# Designing a minibinder against a bacterial DinB-like domain

The binder covers a largely helical surface of a bacterial DinB-like domain protein. Charged side chains dominate this surface, with a few small or nonpolar ones among them. The design is a 70-residue minibinder that meets these helices mainly with its β-strands.

Target sequence: MLSDFLDEYRRYRLLGEKAIAQLPDDALNRIPAADANSVAMLMRHVGGNLASRFTNFLAEDGEKPWRERDTEFETRDYTRAEVDEWWARGWSVLEREVGALADADLARTVHIRGQPLTVHQALCRSLAHVAMHVGQIVLLAREATGDRWQTLSIPKGKSAEYNRSPTLEKRPH

Starting binder: MIIRKDLTEEELIELGKELLEEYGDSGYVVLYEDEEEDKRAYATWFVYNGILYFYVYYNGEVPSAEIDLN

Modelled complex:
């Protein structure tokens, strides 16, 4: 139950990390289209959203008074260091707060901007949000890297005996 | 623990295993901080499918290791 959530969150974090590692520095702040977000903005947004949703998860509203959500979508030049910090801190908050839950907590009520939902629903909603933005990061990093893009591979811990699909992630772009 | 700005792959592996043992299968810790420069290095990690994914963030650089725990 909760371990499945943590595993999926960690899988998307890993996909994001591998994509970000390939992102050229000069592409960090590139805006891909009018009213779209750069990878820098997405890193800050994902980090800020995770920190807001999960800090004191069972005790506080998922939208914190200190969060400046509108600022996350304003165009500016970010340093790699500052968005790395937003990204890493947001994930560390998720790991701490969700890692401390028990399966019995899934039915408890939390609030986001005053609206009630179960812990289970909040975890689903936040996982979908992270997955969407990691997908955007992967696409933008792949576009910026071009022919130098290396397929994102996540080692499997087992199933070495199965060989019908030898490596979907290693197939050409 | 030795805190430096540039770690070899072997040092990253040793540090990652040390932090895993001390703090568990995920975490965040500040390794180095210079208050005058407003600079710091921090480590973050998580375990996924028996692999420790270990990152050291410093000044826009992210030396990292993937450590098979099997």

All structures and changes in binding described here are computed, not measured. Each trial mutates the running best, which is at first the starting binder, and is compared with it.

## The middle strands

Trial 1 is F46L+V62E. Binder F46, on strand 2, lies against target R10, R13 and L14, while loop residue V62 only grazes target D84. With both mutations in place, the binder is predicted to underperform the running best by a wide margin. No reliable pose emerges, and the paired changes cannot be judged separately.

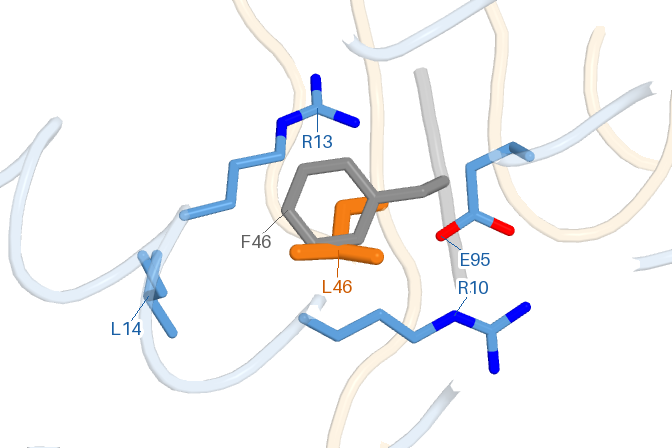
F46L near target R10, R13, L14 and E95, with the old side chain gray, the new one orange and the target's residues blue. Here and below, any dashes link polar atoms that lie close in one sampled model; the text counts only contacts that most of the models share.

Trial 2 is Y57F, on strand 3. Binder Y57 hydrogen-bonds to target E17 and rests on target D84. Predicted binding is greatly reduced, and the pose becomes uncertain. Only a hydroxyl is removed, which suggests that this acidic spot needs a hydrogen-bonding partner.

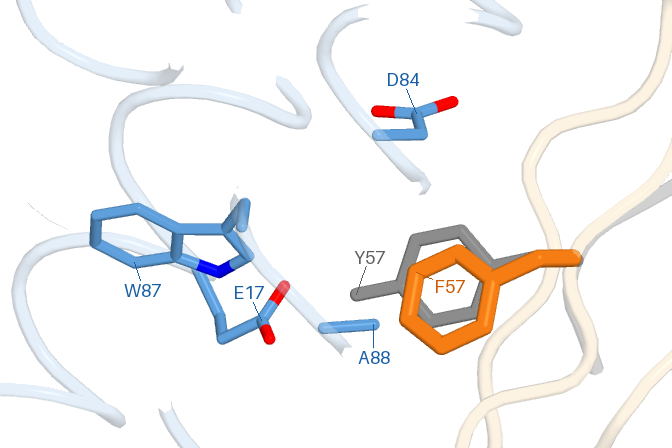
Y57F laid onto the earlier design's pose, with target E17, D84, W87 and A88.

Trial 3, Y57N, replaces the same tyrosine between target E17 and D84. The computed outcome is positive for binding, and Y57N is carried forward. The pose shifts, N57 hydrogen-bonds to target D84, and binder Y55 gains a hydrogen bond to target E17. A polar group seems to matter more here than a ring.

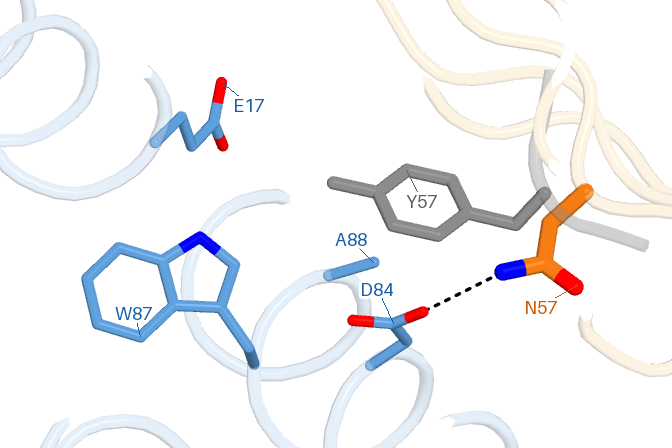
Y57N with target E17, D84, W87 and A88.

Trial 4 is Y48L, on strand 2, where the tyrosine lies against target D7 and R11. The model indicates a probable improvement, and Y48L is kept. Leucine retains both contacts and adds target R10, perhaps because a compact, branched side chain fits better along the arginines' nonpolar stems.

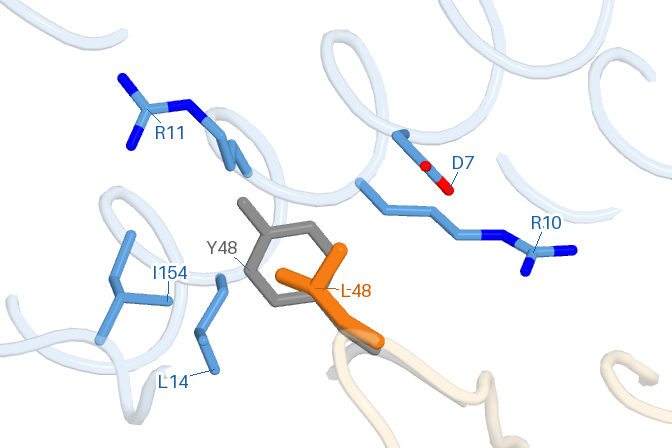
Y48L with target D7, R10, R11, L14 and I154.

## Charged and polar contacts

Trial 5 is E66A. Binder E66, on strand 4, forms a salt bridge with target K18. With alanine in place, the binder is predicted to fall far below the running best. It has no dependable pose, plausibly because alanine cannot pair with the lysine's charge.

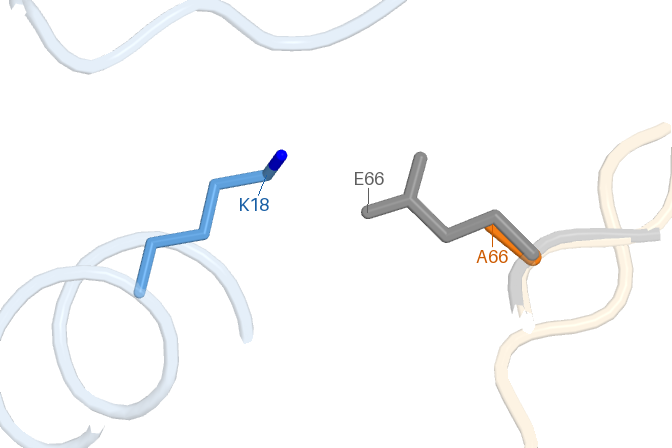
E66A laid onto the earlier design's pose, with target K18.

Trial 6 is Y55R. Binder Y55, on strand 3, both rests on and hydrogen-bonds to target E17. Modelled binding is sharply reduced, with no trustworthy pose. Arginine could in principle pair with glutamate, but opposite charge apparently cannot replace the tyrosine's ring and hydroxyl.

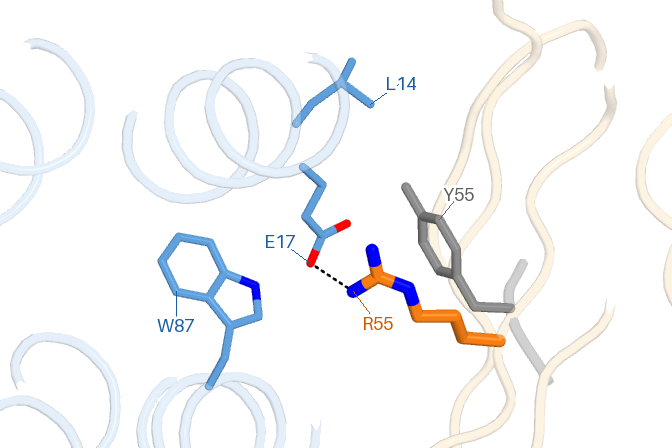
Y55R with target L14, E17 and W87.

Trial 7 is R40K+N49E. Binder R40, on strand 2, forms a salt bridge with target E85, close to the like charge of target R89. Binder loop residue N49 hydrogen-bonds to the backbone of target P155 and touches target K156. The computed outcome is strongly negative for binding. The pose is unresolved, and this trial alone implicates neither mutation over the other.

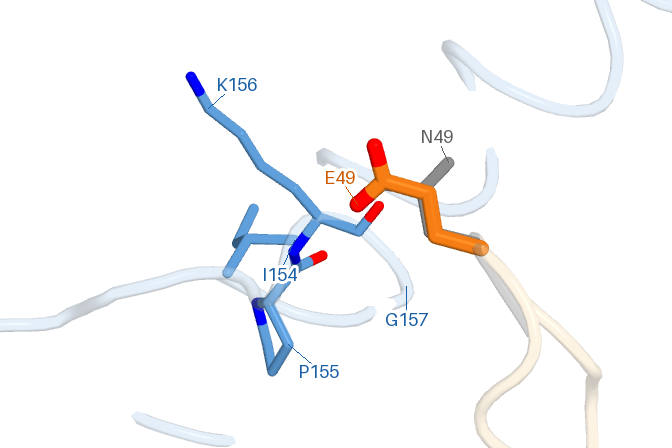
N49E laid onto the earlier design's pose, with target I154, P155, K156 and G157.

Trial 8 is N49E alone, changing the residue beside target P155 and K156. The prediction is a probable wash, and the running best stands. The pose shifts and E49 forms a salt bridge with target R11, seemingly an even trade for the loop contacts. This points to R40K, alone or in combination, as the liability in trial 7. Lysine keeps the charge but lacks arginine's reach and broad hydrogen-bonding head.

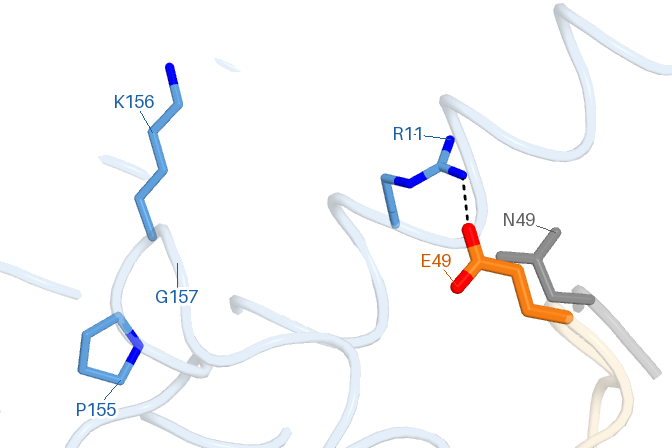
N49E with target R11, P155, K156 and G157.

## The first strand

Trial 9 is S26A. Binder S26 touches and hydrogen-bonds to target E95. With S26A in place, the binder roughly matches the running best in predicted binding and is not adopted. Alanine still touches E95, so the hydrogen bond appears dispensable.

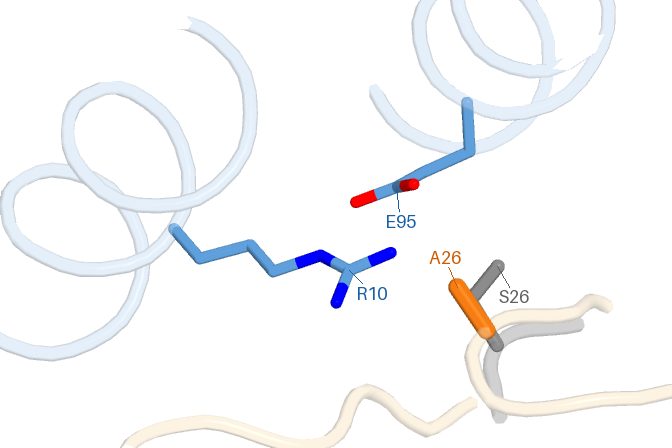
S26A with target R10 and E95.

Trial 10 is Y28F. Binder Y28 hydrogen-bonds to target E85 and R89 and lies across target A88, R89 and S92. Computed binding is essentially unaltered, so Y28 stays. Phenylalanine keeps that packing and also rests on E85, while binder Y42 gains a hydrogen bond to the target E85 backbone. Either the hydroxyl adds little or these contacts offset its loss.

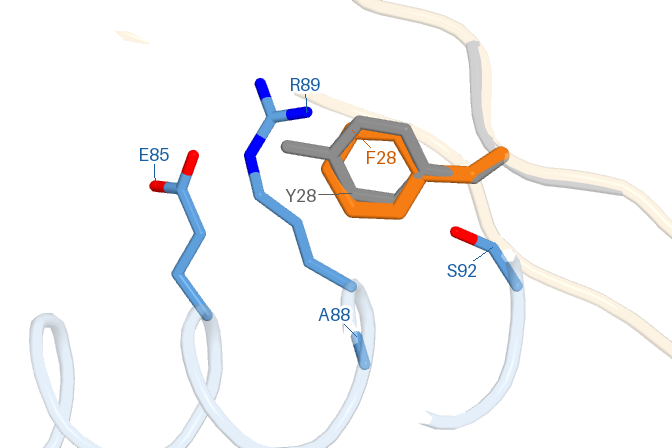
Y28F with target E85, A88, R89 and S92.

## The second strand and its neighbors

Trial 11 is F46Y, at the binder ring that meets target R10, R13 and L14. The computed outcome is heavily negative for binding, and no convincing pose is found. The added hydroxyl may crowd the site or be buried without a partner.

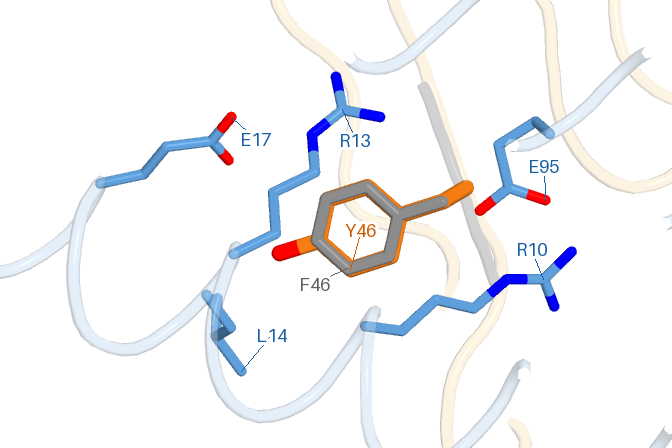
F46Y laid onto the earlier design's pose, with target R10, R13, L14, E17 and E95.

Trial 12 is Y42F+N49E. Binder Y42 hydrogen-bonds to the backbone of target D84 and rests on target E85 and A88, while binder N49 contacts target P155 and K156. The model indicates a probable improvement, and both mutations are carried forward. F42 lies against target D84, E85 and A88, and E49 pairs with target R11. Because N49E alone is neutral, Y42F is the likelier source of the gain, though the two may cooperate. A plain ring may sit better on this helix than one with a hydroxyl to accommodate.

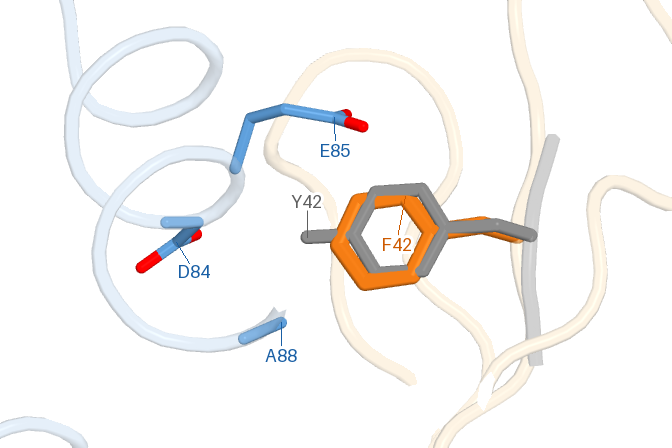
Y42F with target D84, E85 and A88.

Trial 13 is F46W+L48F. Binder F46 contacts target R10, R13 and L14, and binder L48 contacts target D7, R10 and R11. With both enlarged, the binder is predicted to trail the running best by far. The new rings keep those contacts, F48 adds target L14, and binder R40 now packs against target E85. However, the pose shifts, breaking the binder's D25 salt bridge and V47 backbone hydrogen bond to target R10, along with its S26 hydrogen bond to target E95. The combined bulk probably pushes the binder out of position.

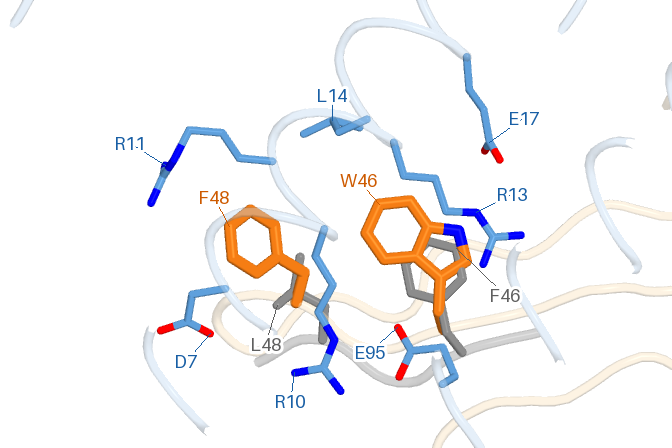
F46W+L48F with target D7, R10, R11, R13, L14, E17 and E95.

Trial 14 is R40Q+E66D, changing the binder's salt-bridge partners for target E85 and K18, respectively. Predicted binding is reduced. In a shifted pose, D66 still pairs with K18, but Q40 hardly reaches E85 and binder Y28 loses its hydrogen bond to that glutamate. Weaker engagement of E85 is a plausible cause, although the shorter acid may also contribute.

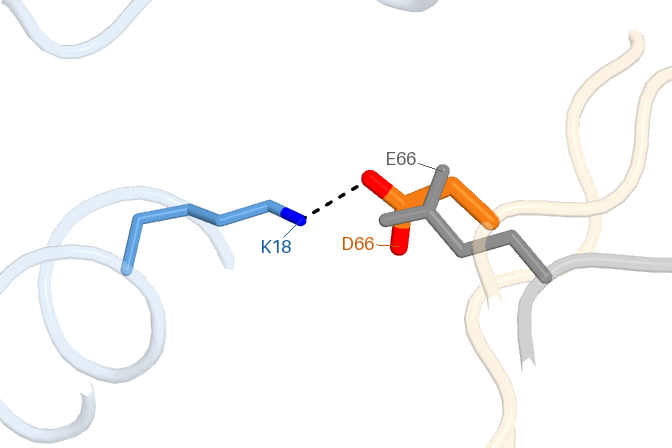
E66D with target K18.

Trial 15 is F46H+Y55S. Binder F46 covers target R10, R13 and L14, and binder Y55 packs on and hydrogen-bonds to target E17. The computed outcome is strongly negative for binding. The pose moves, H46 keeps the arginines but loses L14, and S55 makes no lasting target contact. Either loss of packing could be responsible.

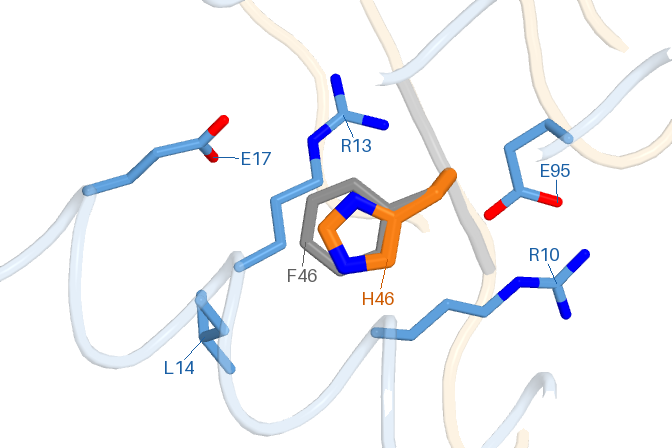
F46H, with the old binder laid onto the new pose, beside target R10, R13, L14, E17 and E95.

Trial 16 is V47G. Binder V47 hydrogen-bonds through its backbone to target R10. The prediction is a probable severe impairment, with no settled pose. Glycine has the same backbone bonding groups, so that contact alone does not explain the result. Valine favors β-strands, and flexible glycine may loosen the segment that presents F46 and L48.

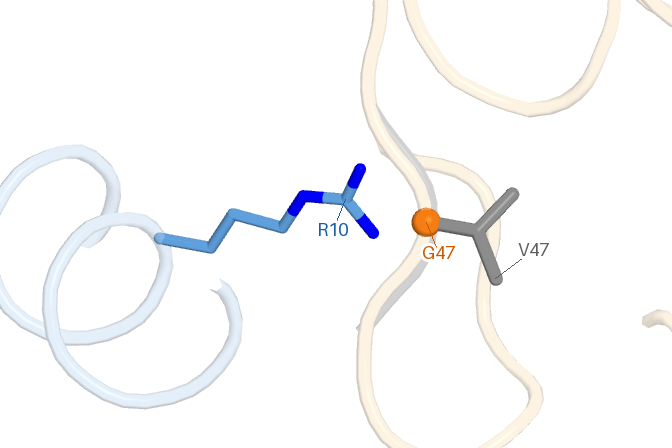
V47G laid onto the earlier design's pose, with target R10.

## The whole interface

The best design overall comes from trial 12 and carries Y42F+Y48L+N49E+Y57N. It is predicted to bind far better than the starting binder, with a confidently modelled interface.

Final binder: MIIRKDLTEEELIELGKELLEEYGDSGYVVLYEDEEEDKRAFATWFVLEGILYFYVNYNGEVPSAEIDLN

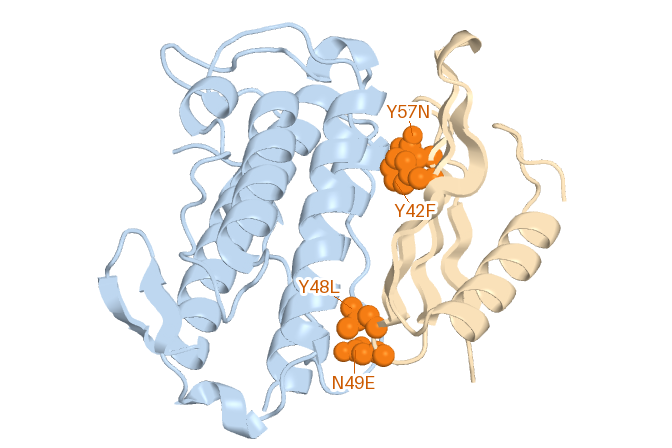
The final complex, with the target pale blue, the binder pale orange and the side chains that differ from the start as orange spheres.

The predictions favor closely fitted nonpolar side chains on strand 2: binder F42 against target D84, E85 and A88, F46 against target R10, R13 and L14, and L48 against target D7, R10 and R11. Between them, V47 probably holds the backbone in shape for target R10. Every variant that replaces F46 fares far worse, though only F46Y is tested alone.

Around this packing, the predictions favor binder Y55 at target E17, a small hydrogen-bonding N57 at target D84, an acid at binder position 66 for target K18, and binder R40 at target E85. Binder positions 26, 28 and 49 tolerate the substitutions tried, while D25, T44 and Y53 contact the target but remain untested. The models argue against a hydroxyl on the ring at 46, enlarging 46 and 48 together, glycine at 47, arginine at 55, phenylalanine at 57, and removing the charge at 66.